The starting design is a 64-residue minibinder that lays its fifth strand along a strand of the target, the sporulation and cell division protein SsgA, and rests its first helix against a leucine-rich helical stretch.

Target sequence: MCPTLEQPTRARLVTPDYQEVQIRATLRYTPADPFAVHIDFPASASVDDTHVTWTFARALLEEGLTTPAGIGDVHLWPCGPFHTVVELRSPHGMAMIRFDTPSLRRFLRRSYAVVEPGGENLEPFLDAGLTSLLGGV

Starting design: GTFEIIKKWLEKQGIKEKRYEDGKIYFESEDGAKFALELDEKKNVVYLTIETPEGQKYYYQFKE

Backbone model:
Amino acid sequence: MCPTLEQPTRARLVTPDYQEVQIRATLRYTPADPFAVHIDFPASASVDDTHVTWTFARALLEEGLTTPAGIGDVHLWPCGPFHTVVELRSPHGMAMIRFDTPSLRRFLRRSYAVVEPGGENLEPFLDAGLTSLLGGV
Amino acid sequence: GTFEIIKKWLEKQGIKEKRYEDGKIYFESEDGAKFALELDEKKNVVYLTIETPEGQKYYYQFKE
């Protein structure tokens, strides 16, 4: 079986009124979509009480551990030496999720063992990844 | 560069360039999938944003 990397990870959902709720997210990486990472959030962590997956660049996650970075509706920044904030915007609102940076670094290191950075191939991604995304939707 | 590779792939799928706006090149398929490509000075795609017809969004970044 082609391995999908999954890493259950505890995080804290930060509300606009500065309350924090511990949530259990799952980080995923697959060679079928080598440029991206996926984060699954439980229904309790979403605005509309549904299970949600966010997909964004692996390179963005790596950059966001050390400097503020963002693409579209996804922004990340370091929050002190041991925490990273992921900000996710949707039509229904904005969520800020605080992760332990070492947990994100471990996930990235494990993902690099699956497909090394710079070893992601554009043409197979177009042929398999994007074709599946467009056809499977 | 990567722009030519991605553009050729989009055209092969029947996905047409619609406009250039604010440093981004937009393509759209007949069924409503939307692609936004942001290029560097060497005409490599740095960012690719995809929105499916159902509204699911994907954010890709390619290495320089």

On the binder's helix, Thr2, Ile5, Ile6 and Trp9 cover a surface formed by target Leu122, Leu126, Leu130 and Leu134. On its fifth strand, Tyr59 reaches a patch around target Ile71 and Asp73, while Tyr60 and Phe62 meet target Phe35 and Phe125. All structures here are computed, so every effect on binding is a prediction, not a measurement. Each round makes swaps in the parent sequence, the best binder so far.

Problem: What does Tyr59Val do in the fifth strand?

Solution: The variant is predicted to bind more weakly and is dropped. The tyrosine touches target Phe56 and the stretch from Ile71 to Val74, hydrogen-bonding to Asp73. Valine yields no reliable pose, plausibly because it is too short to fill this site.

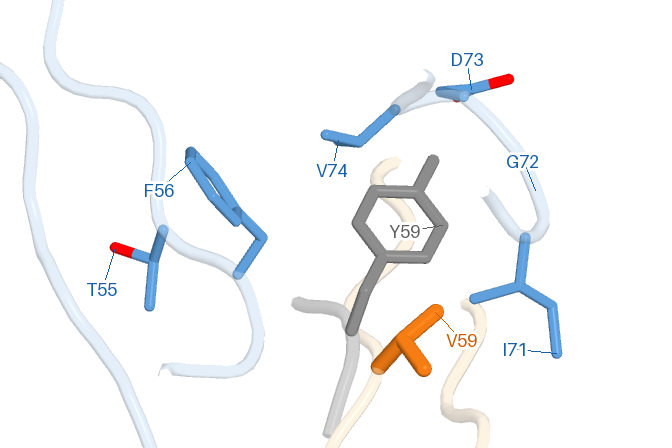
Tyr59Val near target Phe56, Ile71 and Asp73, with the old side chain gray, the new one orange and target residues blue. In every panel, a dashed line is a polar contact in that particular model; only those that persist from model to model count as bonds in the text.

Problem: How does Thr49Ile + Lys63Pro fare, in the fourth and fifth strands?

Solution: The modelled interaction gets stronger, and this becomes the parent sequence. Neither old residue holds a steady contact, whereas Ile49 meets target Ile71 and Pro63 meets target Phe35. Binder Tyr59 also gains target Trp54, while binder Gln61 loses target Ala59. Added nonpolar contact may explain the gain, but neither swap can be credited alone.

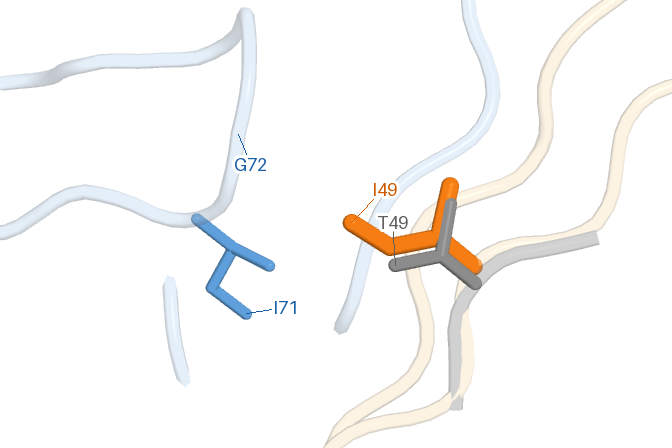
Thr49Ile beside target Ile71 and Gly72.

Problem: What follows from Gln61Leu in the fifth strand?

Solution: This is a far poorer predicted binder, so glutamine stays. It lies against target Ile71, which might seem to suit leucine, yet the variant cannot be placed with confidence. The contacts do not explain why.

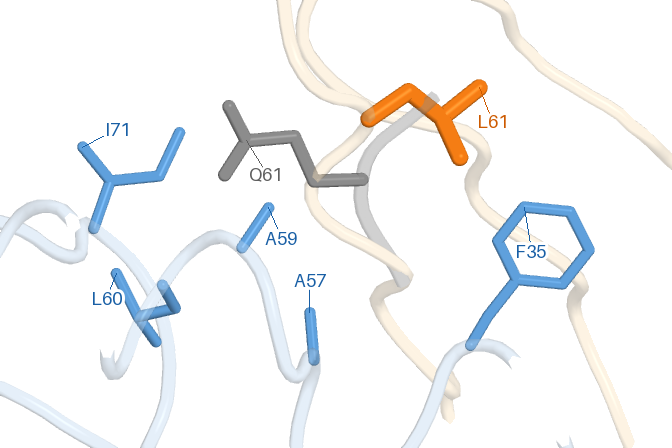
Gln61Leu near target Phe35, Ala59 and Ile71.

Problem: What happens when helix and strand change together in Trp9Arg + Tyr59Gln?

Solution: The pair is predicted to be damaging and is set aside. Trp9 covers target Leu126, Leu130 and Leu134, and Tyr59 fills the patch around target Ile71. With flexible polar side chains replacing both aromatics, no dependable pose emerges, probably through lost packing.

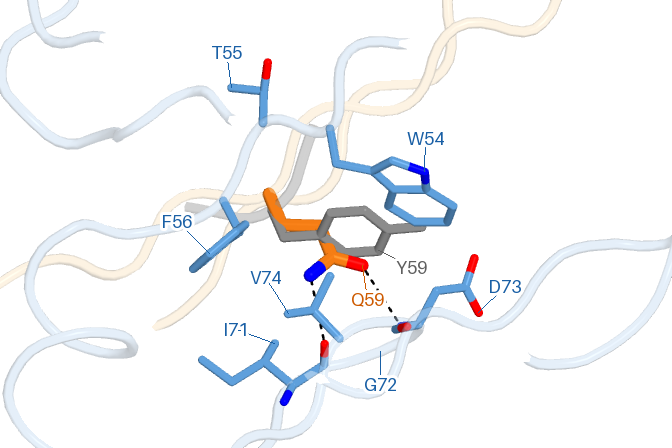
Tyr59Gln, one swap of the pair, near target Trp54, Phe56 and Asp73.

Problem: What about Tyr59Gln alone?

Solution: It is predicted to bind much more weakly and is discarded. Glutamine could in principle hydrogen-bond to target Asp73, but the pose is uncertain, suggesting that the ring's contact with target Trp54, Phe56 and Ile71 matters. Why the preceding pair suffers less is unclear.

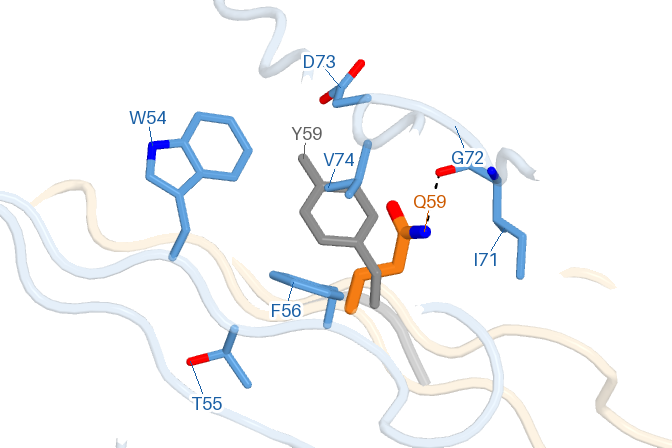
Tyr59Gln among target Trp54, Phe56, Ile71 and Asp73.

Problem: How does Thr2Ser, at the start of the helix, turn out?

Solution: It gives a better predicted binder and joins the parent sequence. Threonine rests on target Leu122, while serine, a methyl group smaller, only grazes it. The reduced contact offers no obvious reason for the gain.

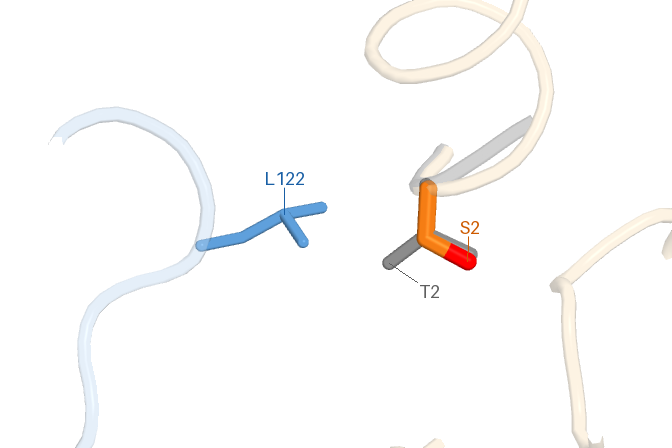
Thr2Ser next to target Leu122.

Problem: One helical turn along, what does Ile6Val do?

Solution: It is computed to be strongly unfavorable, and isoleucine remains. Ile6 spans target Leu122 and Leu126, whereas the valine variant finds no convincing placement. The extra carbon may be needed to reach across these leucines.

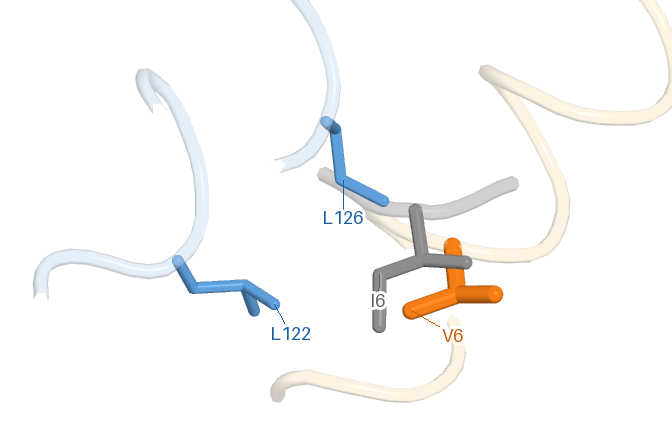
Ile6Val facing target Leu122 and Leu126.

Problem: What comes of Tyr58His in the fifth strand?

Solution: The modelled interaction gets much weaker, so the swap is dropped. Tyrosine contacts target Thr55 and Leu133, bridging strand and helix. Histidine leaves the pose unresolved, perhaps because its smaller, more polar ring bridges them poorly.

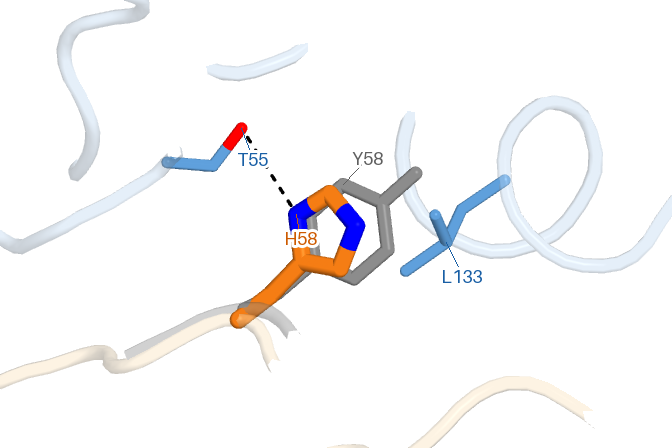
Tyr58His with target Thr55 and Leu133.

Problem: How does the same strand respond to Gln56Glu?

Solution: The swap is predicted to be very damaging and is not kept. In the parent sequence, Gln56 hydrogen-bonds to the backbone of target Thr53. Glutamate has a similar shape but is charged and cannot donate a hydrogen bond, which may be why no clear pose appears.

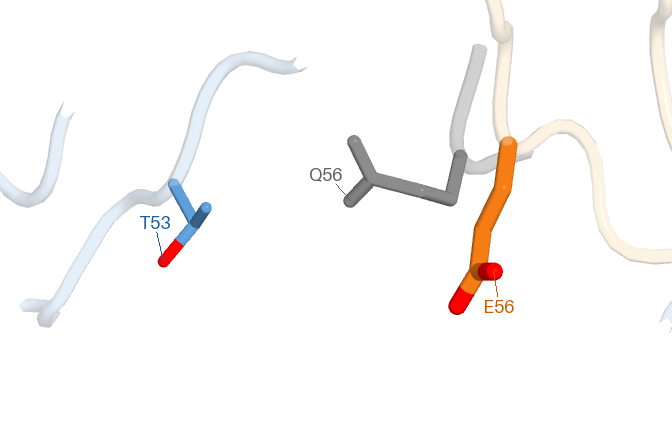
Gln56Glu beside target Thr53.

Problem: What is the effect of Gln56Asp + Pro63Met, at opposite ends of that strand?

Solution: The result is a much poorer predicted binder, also discarded. Gln56 bonds to target Thr53 and Pro63 touches target Phe35, but the variant has no trustworthy placement. An acid at position 56 is again suspect, though methionine may contribute.

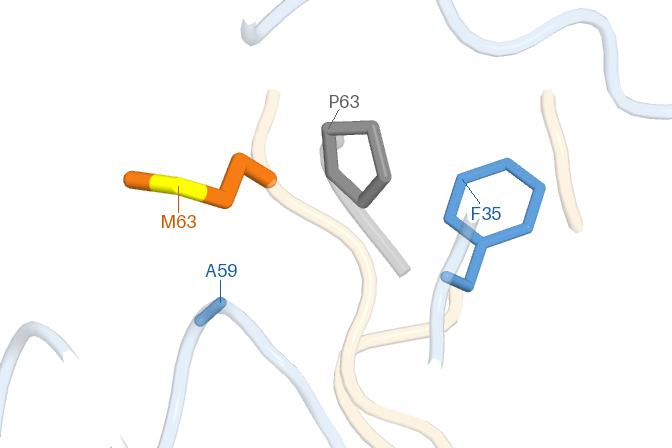
Pro63Met near target Phe35 and Ala59.

Problem: Where does Trp9Phe + Tyr59Arg lead?

Solution: The pair is computed to be highly unfavorable and is left behind. Phenylalanine cannot make tryptophan's hydrogen bond to the backbone of target Leu126. Arginine might pair with target Asp73 but lacks tyrosine's ring. The pose is indeterminate, and either swap could be responsible.

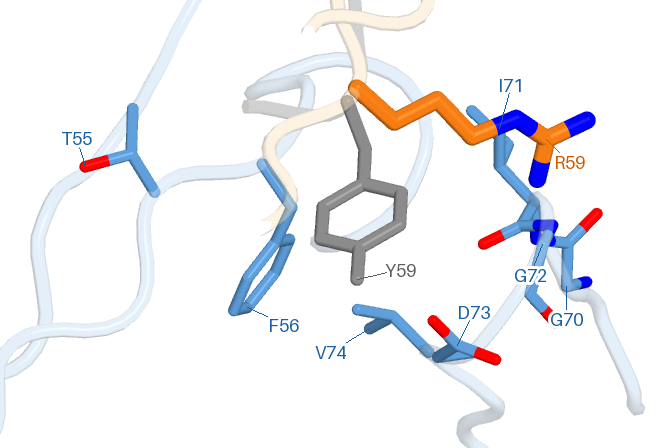
Tyr59Arg, laid onto the earlier design's pose, near target Phe56, Ile71 and Asp73.

Problem: What does Glu41Lys do in a binder loop?

Solution: The variant is predicted to bind far more tightly and becomes the parent sequence. Neither residue at 41 steadily touches the target, but binder Lys43 gains a salt bridge to target Glu63. Binder Trp9 shifts its hydrogen bond from the backbone of target Leu126 to Asp127, and binder Pro63 leaves target Phe35. The effect seems indirect: a more positive loop may suit the acidic target residue nearby.

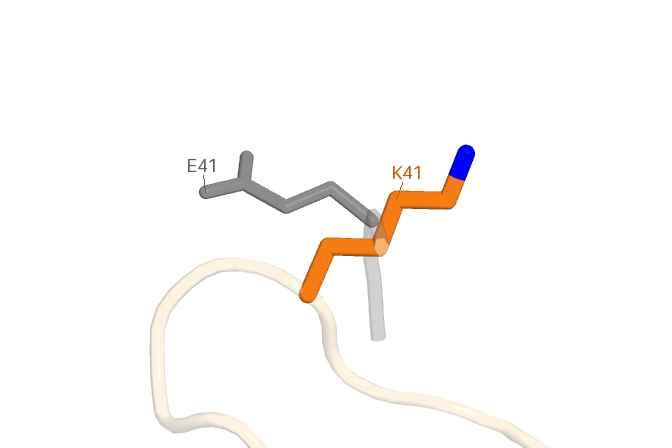
Glu41Lys, with the old binder laid onto the new pose and no target residue close enough to draw.

Problem: How does Ile5Lys + Trp9Tyr play out on the helix?

Solution: Predicted binding is much weaker, and neither swap is retained. Ile5 lies against target Leu122 and Glu123, while Trp9 engages target Leu126, Asp127 and Leu130. No reliable pose is found, so lost nonpolar surface may outweigh any attraction between lysine and target Glu123.

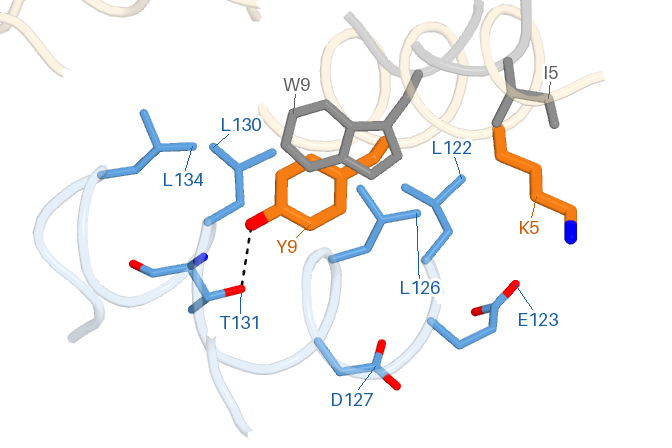
Ile5Lys + Trp9Tyr along target Leu122, Glu123, Leu126, Asp127 and Leu130.

Problem: Further along the helix, what about Gln13Trp?

Solution: It is predicted to be severely damaging, so glutamine stays. Glutamine just brushes target Val137, whereas tryptophan presses against it and Thr131. However, binder Lys43 loses its salt bridge, and binder Trp9's hydrogen bond returns from target Asp127 to the Leu126 backbone. The added bulk may shift the wider interface.

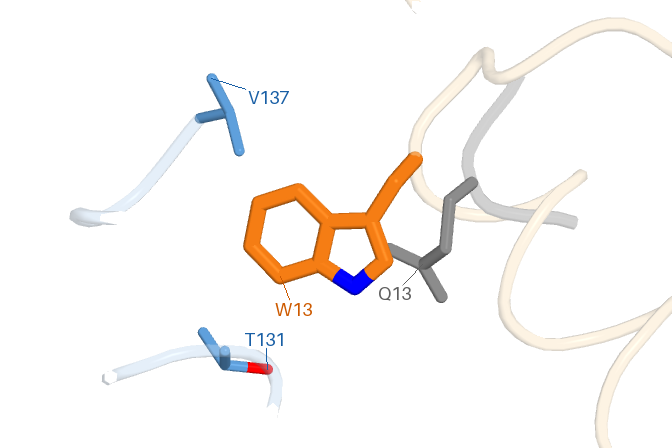
Gln13Trp by target Thr131 and Val137.

Problem: What happens with Phe62Val in the fifth strand?

Solution: It is predicted to be tolerated, with about the same binding, and the parent sequence stands. Valine keeps contact with target Phe35 and Leu122 but loses Phe125. That contact appears dispensable, perhaps because binder Tyr60 also covers it.

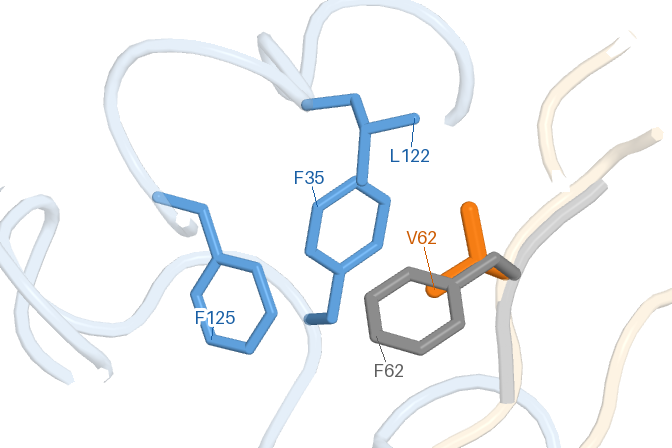
Phe62Val amid target Phe35, Leu122 and Phe125.

Problem: How does the helix take Ile6Phe?

Solution: The modelled interaction gets far weaker, and the swap is rejected. Phenylalanine still touches target Leu122 and Leu126, and binder Gln61 regains target Ile71, but the salt bridge to target Glu63 goes and Trp9 trades target Asp127 for the Leu126 backbone. The ring may be too bulky to seat the helix as before.

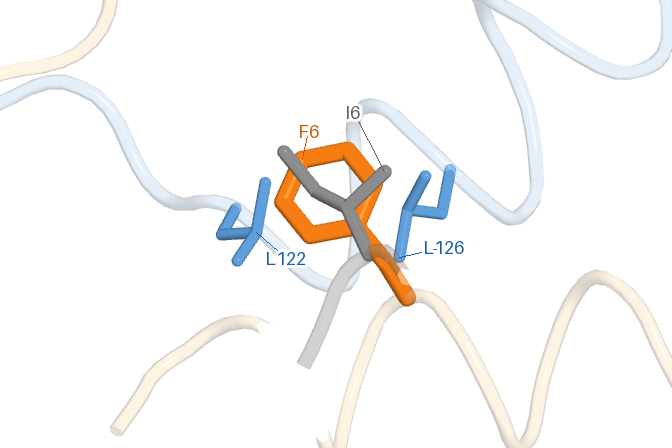
Ile6Phe against target Leu122 and Leu126.

Problem: What do the neighboring swaps Ile5Val + Ile6Lys produce?

Solution: They make a far poorer predicted binder and are not carried forward. The isoleucines together cover target Leu122, Glu123 and Leu126, while the variant has no settled pose. Placing lysine's charge against leucines is a likely cost, although its share is not isolated.

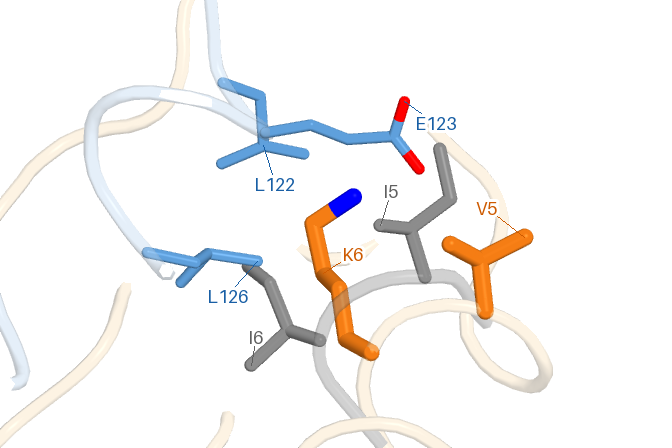
Ile5Val + Ile6Lys, laid onto the earlier design's pose, by target Leu122, Glu123 and Leu126.

Problem: What does Trp9Phe do by itself?

Solution: It is computed to be very unfavorable, so tryptophan remains. Phenylalanine preserves contact with target Leu126 and Leu130 but loses the hydrogen bond to Asp127. This suggests that the site needs the indole's NH, its larger surface, or both.

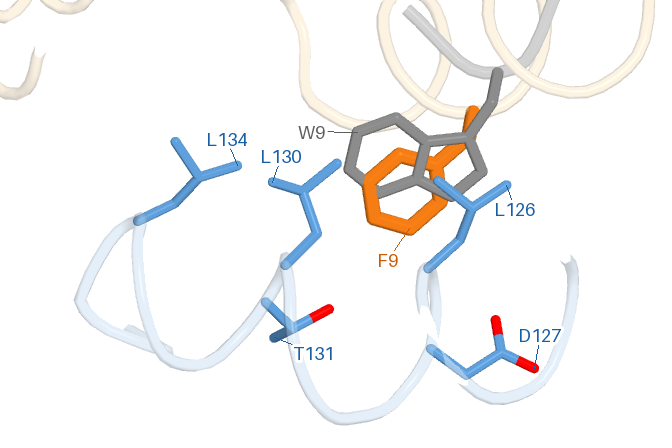
Trp9Phe near target Leu126, Asp127 and Leu130.

Problem: How does Ile6Val fare now that the parent sequence carries Lys41?

Solution: Again it is predicted to bind much more weakly and is dropped. Valine touches target Leu122 but no longer Leu126, supporting the idea that reach matters. As with Ile6Phe, binder Gln61 meets target Ile71, Trp9 bonds to the Leu126 backbone, and the links to target Asp127 and Glu63 disappear.

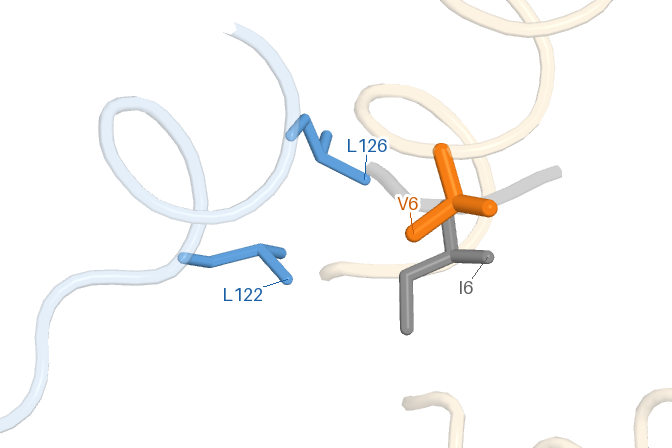
Ile6Val alongside target Leu122 and Leu126.

The best design overall carries Thr2Ser + Glu41Lys + Thr49Ile + Lys63Pro. It has a confidently modelled interface and is predicted to bind far more tightly than the start.

Final design: GSFEIIKKWLEKQGIKEKRYEDGKIYFESEDGAKFALELDKKKNVVYLIIETPEGQKYYYQFPE

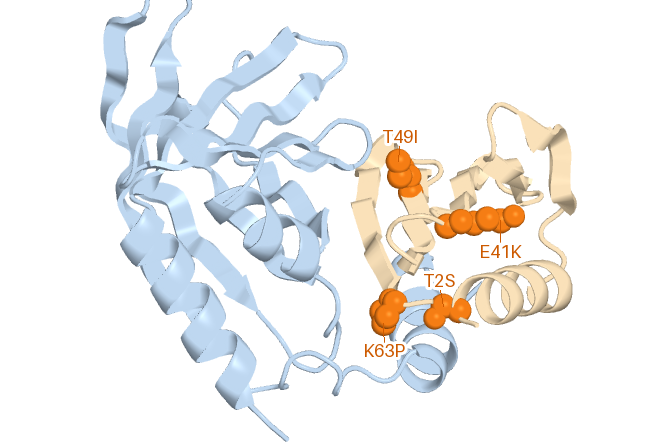
The final complex, with the target pale blue, the binder pale orange and side chains that differ from the start as orange spheres.

Against this target, the predictions favor a strand that pairs backbone to backbone with target Thr55 and Ala57. On that binder strand, they favor tyrosine at 59 for the patch around target Ile71 and Asp73, tyrosine at 58, and glutamine at 56 and 61, while 62 accepts phenylalanine or valine. Binder Lys57 and Tyr60 add polar links to target Asp73 and Asp33, though neither is varied.

On the binder's helix, the predictions favor a close fit to the target's leucines: isoleucine at 6, and tryptophan at 9 to combine nonpolar contact with a hydrogen bond. Binder Ile5 and Ile49 also supply nonpolar contact but are tested only in paired swaps. In the binder's loop, lysine at 41 is favored, possibly because it helps Lys43 reach target Glu63.

The changes to avoid, by these predictions, are acids at binder position 56, replacing the aromatics at 9, 58 or 59, leucine at 61, a smaller or larger residue at 6, and tryptophan at 13, where new local contact comes with lost polar links elsewhere.